# Mutating a minibinder against a DUF1573 protein

The target was a DUF1573 domain-containing protein from Flavobacteriaceae. Its binding site combined an N-terminal helix with a surface of strands and loops, which a 90-residue, two-helix minibinder lay across. The structures and binding effects described here, however plausible, were computed rather than measured.

Target sequence: MKNFFAIMMFVFAGVAMNAQANMKFDTDVVDYGTIIQNADGVRTFKVTNTGNEDLIIKDIKSTCGCTVPQKPKGPIAPGATAEIKVKYDTKRLGPIRKTITVYANTENSPYPLKIKGMINKE

Starting binder: SLEEVRERQVERRRRIRRIFQIIRIIMHIIFLILMELIDEDESEELMELLIIIFIAFEILNERLAKKLLEEVEEENEKEIEKLAKEEDND

This is the structural model for those sequences.
């Protein structure tokens, strides 16, 4: 009985190591530069899962309806890279300074991303 | 900055996990010492009781860690959303 229980305790101590996903972005900031009103507003962020468990992006939020994120399809396997698309409403003149926050099953969630730029009238 | 806040949030959650892991390790050591001190030929019922208590502790420690981490995650999400609104332009 004591040897069995000692073995169980050792196994529980060993199982304390957990699988973990992790988000790594090539850049936290995407710059539109200076563009003309109604120009193409779509840009991408590249995310790599540097962990050992599937990366699940639960939600991507923005502070403004003018900025519409699109999360990738399905889970991101360990070592794989996926794209997060962002569409800015380029009918809006003036500076772009917006935050897109990524929520995932990782320790570095919530993860803020930024877009910046300037939209001028023709 | 949002990056500095995110780094602080990550460190806070790592510290909480580390504390619960340390508590778990200490309780495993205490349990092993108690099992060595008990004469198994005379106290089989006591050994069974200690195993039940240990299992209950493992479940409780896991639940408390999960609950605290969920509360901290909600606070972290609200903090990031607030700072994003303050830093974003109109």
């Amino acid at each position: 009985m004591k040897n069995f229980f000692a073995i169980m305790m050792f196994v529980f101590a060993g199982v304390a190591m957990n699988a973990q996903a992790n988000m790594k972005f090539d850049t936290d900031v995407v710059d539109y530069g200076t563009i003309i009103q109604n120009a193409d507003g779509v840009r991408t962020f590249k995310v790599t899962n540097t962990g050992n468990e599937d990366l699940i992006i639960k939600d991507i939020k923005s502070t403004c309806g003018c900025t519409v994120p699109q999360k990738p399809k399905g889970p991101i396997a360990p070592g794989a890279t996926a794209e997060i698309k962002v569409k800015y409403d380029t009918k809006r003149l003036g500076p772009i300074r917006k935050t897109i926050t990524v929520y995932a099953n990782t320790e570095n969630s919530p993860y803020p991303l930024k877009i910046k730029g300037m939209i001028n009238k023709e | 900055s949002l990056e500095e806040v995110r780094e602080r949030q990550v460190e806070r959650r790592r510290r909480i996990r580390r504390i619960f892991q340390i508590i778990r390790i200490i309780m495993h050591i205490i349990f092993l010492i108690l099992m060595e001190l008990i004469d198994e030929d005379e106290s089989e019922e006591l050994m069974e009781l200690l195993i039940i208590i240990f299992i209950a502790f493992e479940i409780l420690n896991e639940r408390l860690a999960k609950k605290l981490l969920e509360e901290v995650e909600e606070e972290n999400e609200k903090e990031i959303e607030k700072l994003a609104k303050e830093e974003d332009n109109d």

At the start, the binder's first helix ran past the target loop around E107 and on to the target's N-terminal helix. Its second helix crossed target P110, Y103, T101 and T99, ending in a tail beside the strand from R97 to T99. All mutations below were in the binder.

## A84N

Carrying A84N, the binder was predicted to bind far worse than the starting design, which was retained. Binder A84, late in the second helix, had rested against target T99. The variant could not be placed reliably, so I can only infer that a larger, polar side chain fitted badly there.

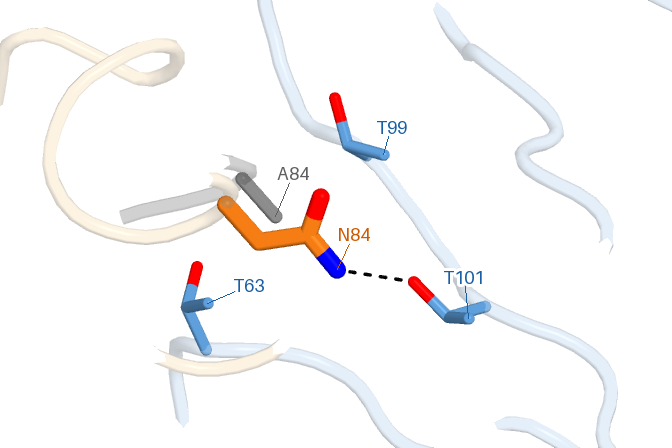
A84N, with the old side chain in gray, the new one in orange, and target T63, T99 and T101 in blue. Each close-up shows one of several predicted models, with close polar atoms joined by dashes; a bond that most other predictions lack is treated as absent in the text.

## I38E+E40K+A84V

Predicted binding decreased with I38E+E40K+A84V, and the variant was dropped. In the binder's connecting loop, E38 lost the backbone hydrogen bond to target K2, and K40 found no lasting partner. Valine at 84 reached target T63 as well as T99, but binder I80 left target T101, perhaps because the extra bulk shifted the helix.

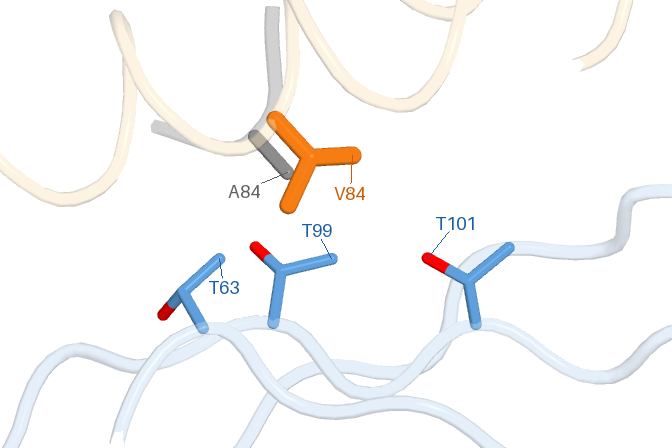
A84V beside target T63, T99 and T101.

## R14K+I38V+D90A

R14K+I38V+D90A appeared detrimental to modelled binding and was discarded. Lysine at 14 kept the charge but not the salt bridge to target E107, and V38 let go of target K2. The binder's last residue switched its backbone hydrogen bond from target R92 to R97, while neighbouring N89 lost its backbone pairing with R97.

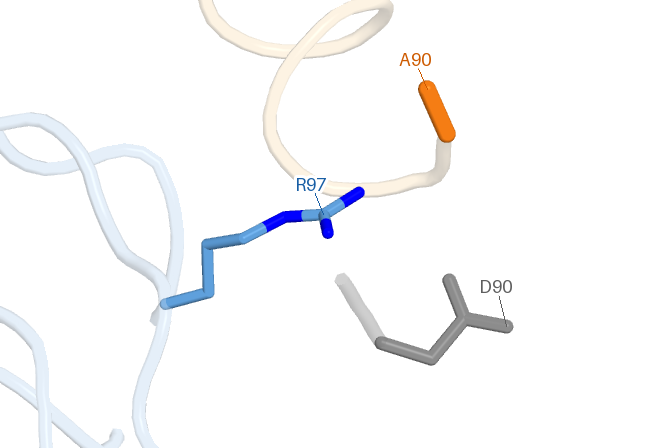
D90A near target R97, with the old binder laid onto the new pose.

## D39S+E81D+A84I

Against the target, D39S+E81D+A84I made for a far worse predicted binder and was rejected. No dependable pose emerged. Binder E81 had formed a salt bridge with target K61 and a hydrogen bond with Y103, whereas D39 had only grazed target K2. Shortening E81 may have mattered, and isoleucine again put bulk at 84.

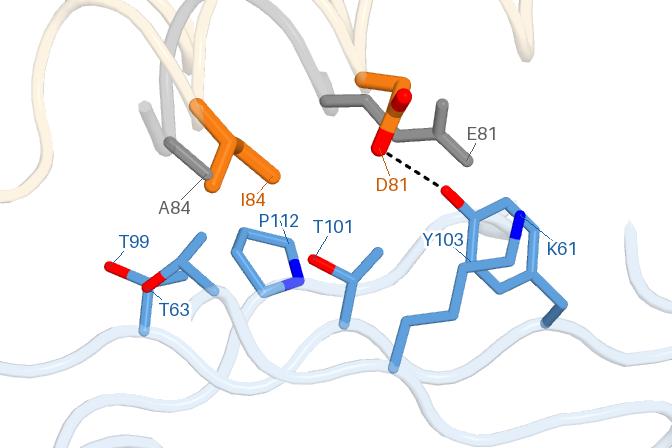
A84I and E81D among target K61, T63, T99, T101, Y103 and P112.

## R13L+F31E+E77L

As for R13L+F31E+E77L, the binder was predicted to hold the target more loosely, so the starting design stood. Leucine could not replace the hydrogen bonds from binder R13 to the backbone of target E107 and S109. Binder L77 kept target P110 but lost Y103, and E31 set a charge against the nonpolar target M9. Any of these could have contributed.

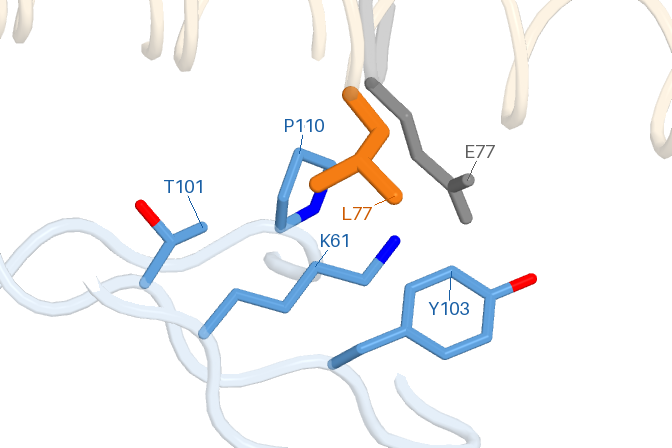
E77L with target K61, T101, Y103 and P110.

## F31Y+I51T+I80M

Carrying F31Y+I51T+I80M, the binder was predicted to bind better and became the best design so far. Binder Y31 stayed against target M9, and T51 picked up target F5. Binder M80 kept target P110 and exchanged T101 for P112. A flexible, unbranched methionine plausibly suited those prolines, although its contribution was not isolated.

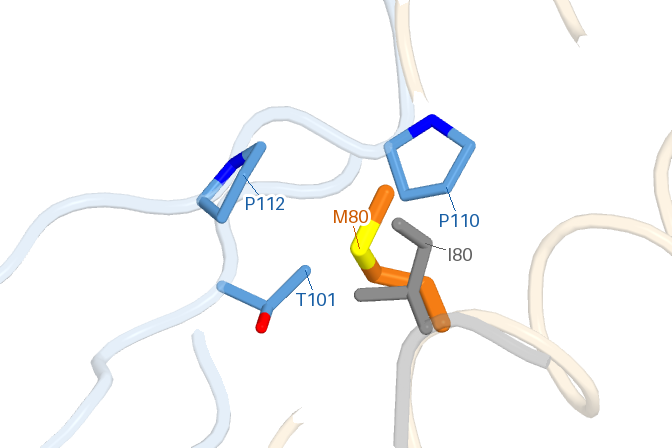
I80M beside target T101, P110 and P112.

## L2I+R24F+E73W

Computed binding fell with L2I+R24F+E73W, which was not kept. Binder I2 still met target P112, but F24 lost arginine's packing and hydrogen bonding at target A13. Tryptophan at 73 gave up a salt bridge with target K58 to lie against S109 and P110. The new packing apparently did not repay the losses.

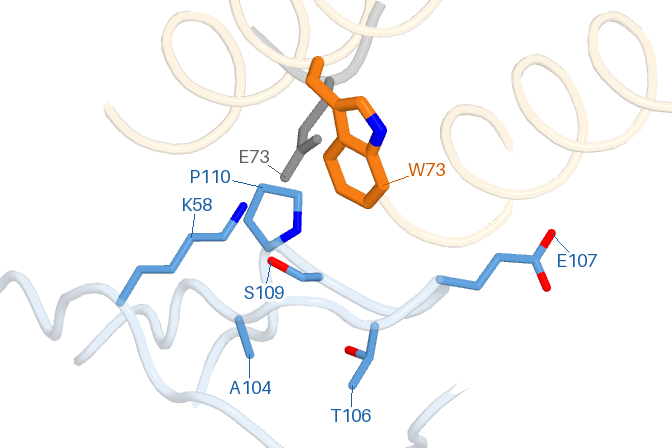
E73W among target K58, A104, T106, E107, S109 and P110.

## V10T

V10T appeared beneficial to predicted binding and was carried forward. Valine, in the binder's first helix, had sat against target E107 and N108. Threonine preserved that fit and added a hydrogen bond to the E107 backbone, while binder R13 gained one to the backbone of target T106. A hydroxyl on a similarly shaped side chain probably suited this polar loop.

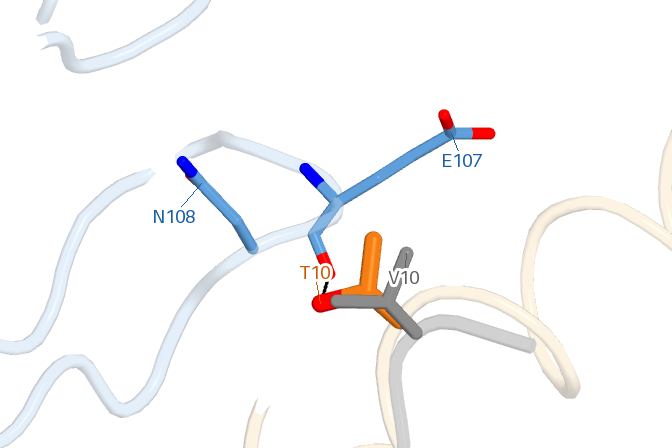
V10T beside target E107 and N108.

## T10Q+E77N+M80Y

T10Q+E77N+M80Y made for a far worse binder in the prediction and was set aside. The longer glutamine at 10 lost threonine's hydrogen bond and only skimmed target E107 and N108. Binder N77 lost target P110, and Y80 traded target P112 for T101. Binder L2 also left P112, suggesting that both helices had been disturbed.

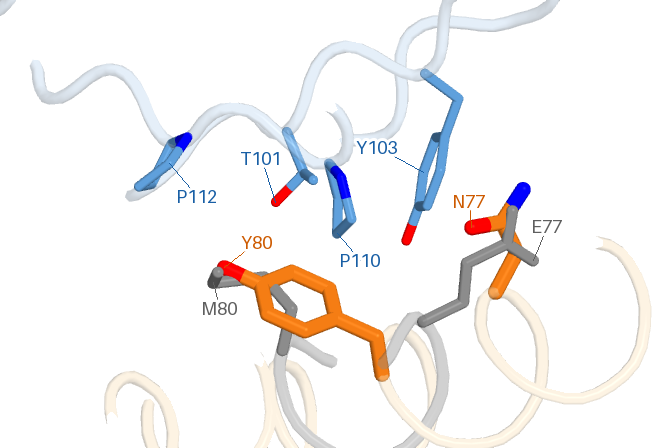
M80Y and E77N with target T101, Y103, P110 and P112.

## R17A+L32F+E73R

With R17A+L32F+E73R, the binder was expected to bind much like the best design so far, which stayed in place. Binder A17 lost the salt bridge to target E107, F32 lost contact with target I7, and R73 faced target K58 with a like charge. The contacts did not explain why this cost so little.

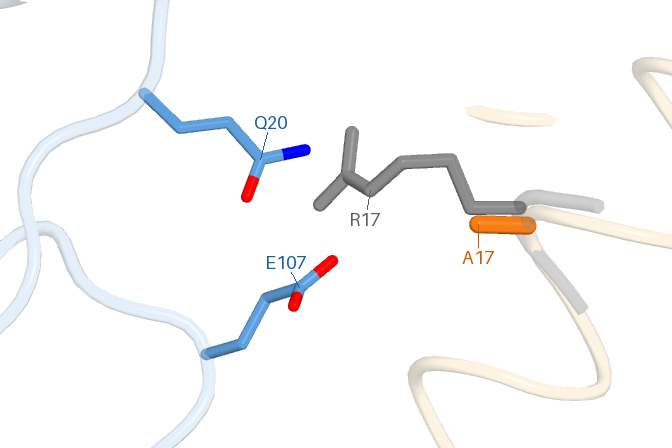
R17A near target Q20 and E107.

## L32R+E87K+D88E

Carrying L32R+E87K+D88E, the binder was predicted to bind far worse, and the mutations were dropped. Its placement became uncertain. Binder L32 had touched target I7, E87 had paired with the charge of target K114, and D88 had hydrogen-bonded to target T63 and T99, including the T99 backbone. Glutamate may have been too long for that compact network, though the new positive charges could also have hurt.

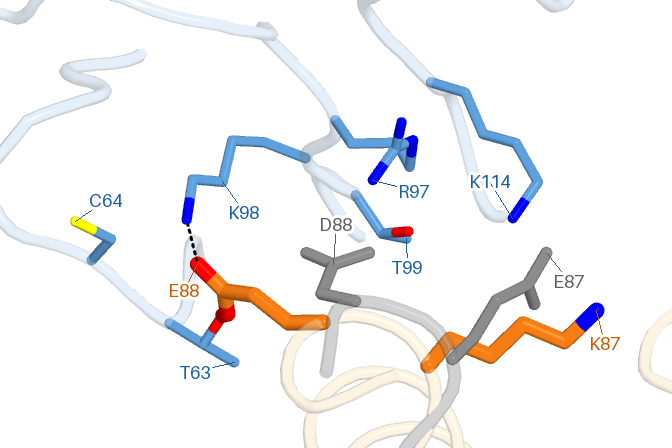
D88E and E87K among target T63, C64, R97, K98, T99 and K114.

## R17H+Q21R+Y31A

Predicted binding showed essentially no change with R17H+Q21R+Y31A, which was not adopted. Histidine at 17 gave up the salt bridge to target E107, again suggesting that it was dispensable. Binder Q21 and Y31 had by then only brushed target N18 and A6, respectively, and their replacements also made little contact.

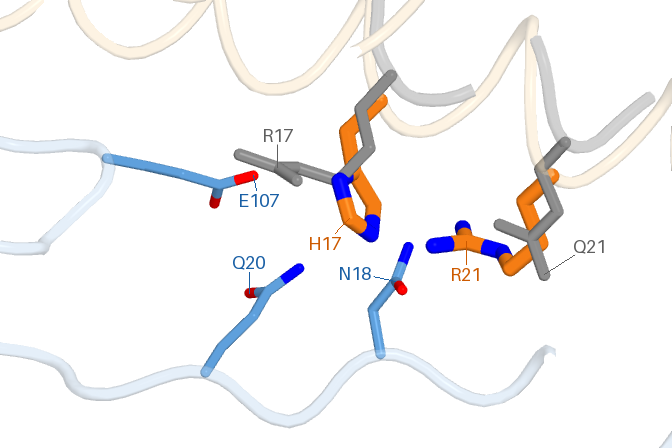
R17H and Q21R near target N18, Q20 and E107.

## R14K+N76W+E77V

R14K+N76W+E77V appeared severely detrimental to computed binding and was rejected. Binder R14 had formed a salt bridge with target E107, E77 had lain across target Y103 and P110, and N76 had sat at the edge of P110. Without a trustworthy model of the variant, I could not distinguish lost contacts from crowding by tryptophan.

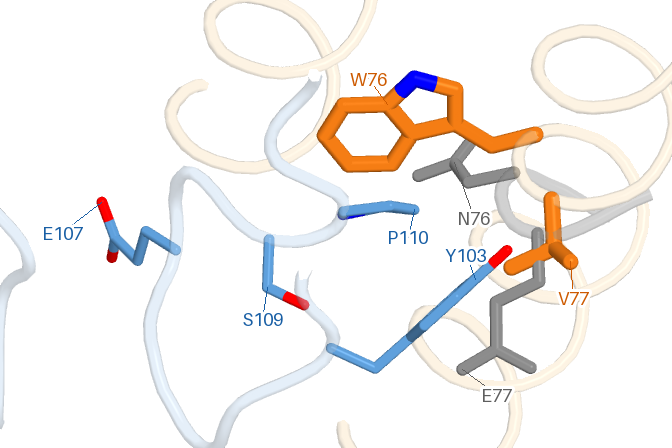
E77V and N76W with target Y103, E107, S109 and P110.

## R6N+F20Y+R24Q

Against the target, R6N+F20Y+R24Q made for a better predicted binder, the new best design so far. Binder R6 had leaned on target Y111 and P112; asparagine kept P112 and hydrogen-bonded to the backbone of N108 and P110. Binder N76 also settled against P110. Position 20 remained out of contact, and Q24 lost target A13 and M17. The short amide at 6 offered a plausible explanation, but it was never tested alone.

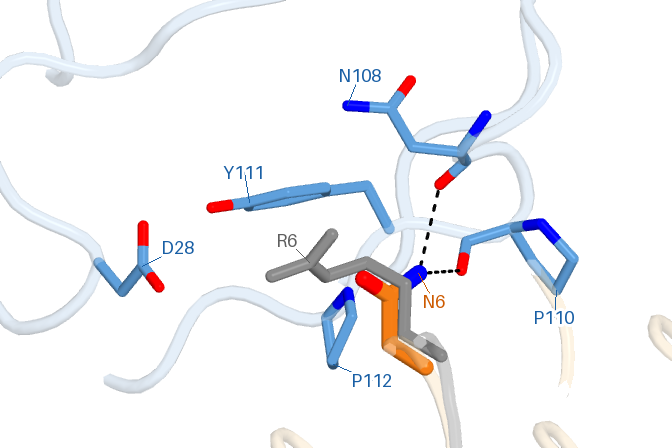
R6N among target D28, N108, P110, Y111 and P112.

## F54Y

As for F54Y, modelled binding roughly matched the best design so far, and phenylalanine stayed. Tyrosine lost the contact with target M9, and binder M35 and I38 lost their backbone hydrogen bonds to target K2. These contacts with the target's N-terminal helix therefore seemed to contribute little.

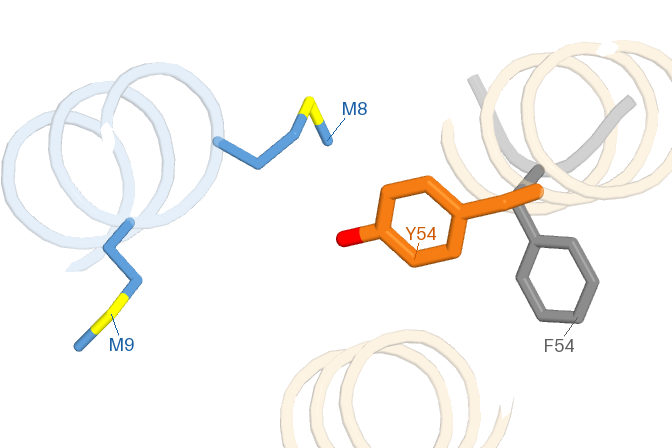
F54Y near target M8 and M9.

## R14N+I38E+E73W

Carrying R14N+I38E+E73W, the binder was predicted to bind far worse and was discarded. Binder positions 14 and 73 lost their salt bridges to target E107 and K58, respectively, and E38 lost the backbone hydrogen bond to target K2. This time tryptophan merely grazed target S109, offering little in return.

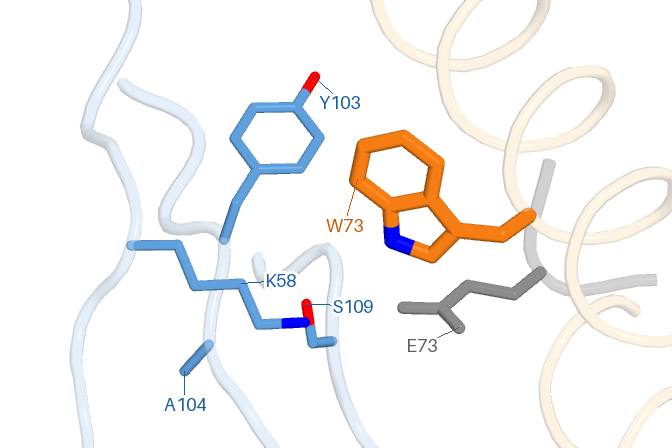
E73W with target K58, Y103, A104 and S109.

## E44D+E87A+D88Q

Computed binding dropped steeply with E44D+E87A+D88Q, which was not kept. No convincing complex was obtained. Binder E44 had scarcely reached target M1, and E87 had hydrogen-bonded to target R97 through its backbone, as alanine also could. That left the D88 network with target T63 and T99 as my main suspect, though an unproven one.

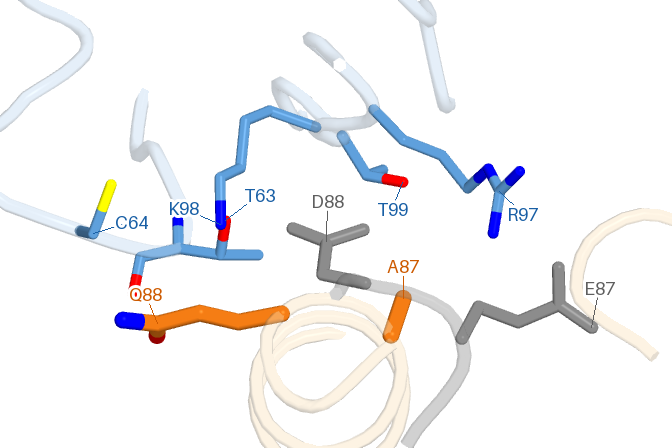
D88Q and E87A among target T63, C64, R97, K98 and T99.

## E87Y

E87Y appeared inconsequential for predicted binding and was not carried forward. Tyrosine kept the backbone hydrogen bond to target R97 and added packing against R97 and K114, while binder N89 lost a hydrogen bond to the R97 backbone. Gain and loss may have cancelled; either way, position 87 did not seem to need an acid.

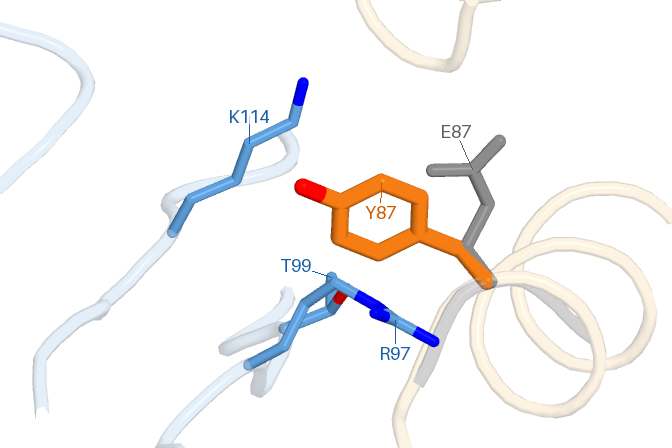
E87Y beside target R97, T99 and K114.

## M80F

Against the target, M80F made for a worse predicted binder, so methionine stayed. Phenylalanine touched target T101 as well as P110 and P112, but binder N76 came off target P110 and A84 off target T99. The rigid ring probably gained its own contact at the expense of the helix's seating.

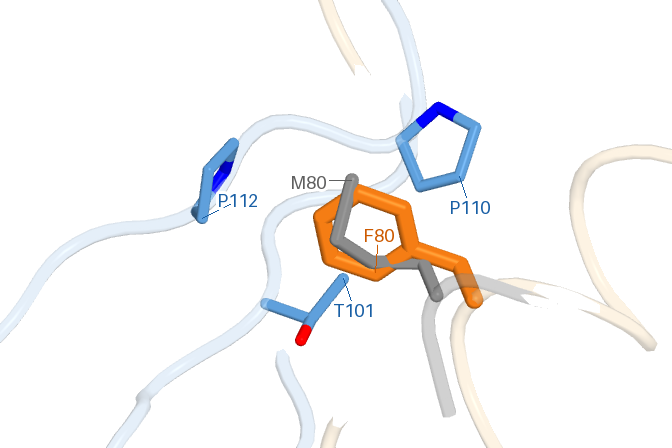
M80F beside target T101, P110 and P112.

## The best design and what the target favored

The overall best design carried R6N+V10T+F20Y+R24Q+F31Y+I51T+I80M. It was predicted to bind far better than the start, with a confidently modelled interface.

Final binder: SLEEVNERQTERRRRIRRIYQIIQIIMHIIYLILMELIDEDESEELMELLTIIFIAFEILNERLAKKLLEEVEEENEKEMEKLAKEEDND

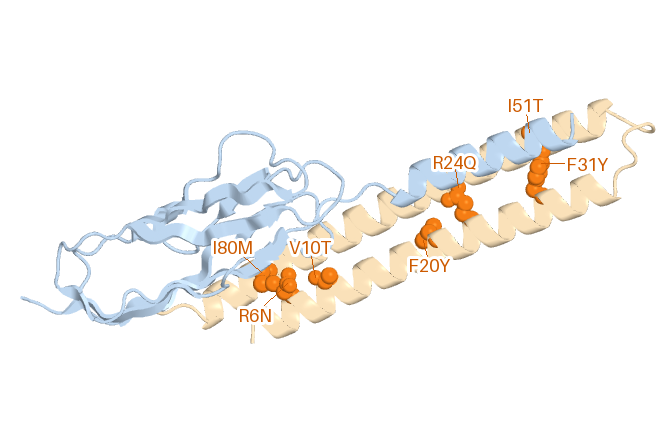
The final complex, with the target in pale blue, the binder in pale orange, and side chains that differ from the start as orange spheres.

Along the target loop from T106 to P110, the predictions favored polar side chains able to reach its backbone: binder N6, T10 and R13. Only V10T was shown to help alone, and its hydrogen bond did not persist in the final model, although its packing did. Binder R14 seemed worth keeping opposite target E107, since every variant replacing it fared worse, always alongside other mutations.

Across the target's strands and neighbouring prolines, the predictions favored a flexible methionine at binder 80, a small alanine at 84 against target T99, and aspartate at 88 for hydrogen bonds to target T63 and T99. Glutamate at 77 also seemed preferable, although the evidence for 77 and 88 came only from combined mutations. Binder positions 17, 31, 54 and 87 each tolerated some change.

The changes to avoid, on these predictions, were aromatic rings at binder 80, larger side chains at 84, and replacements that disturbed the contacts of R14, E77 or D88.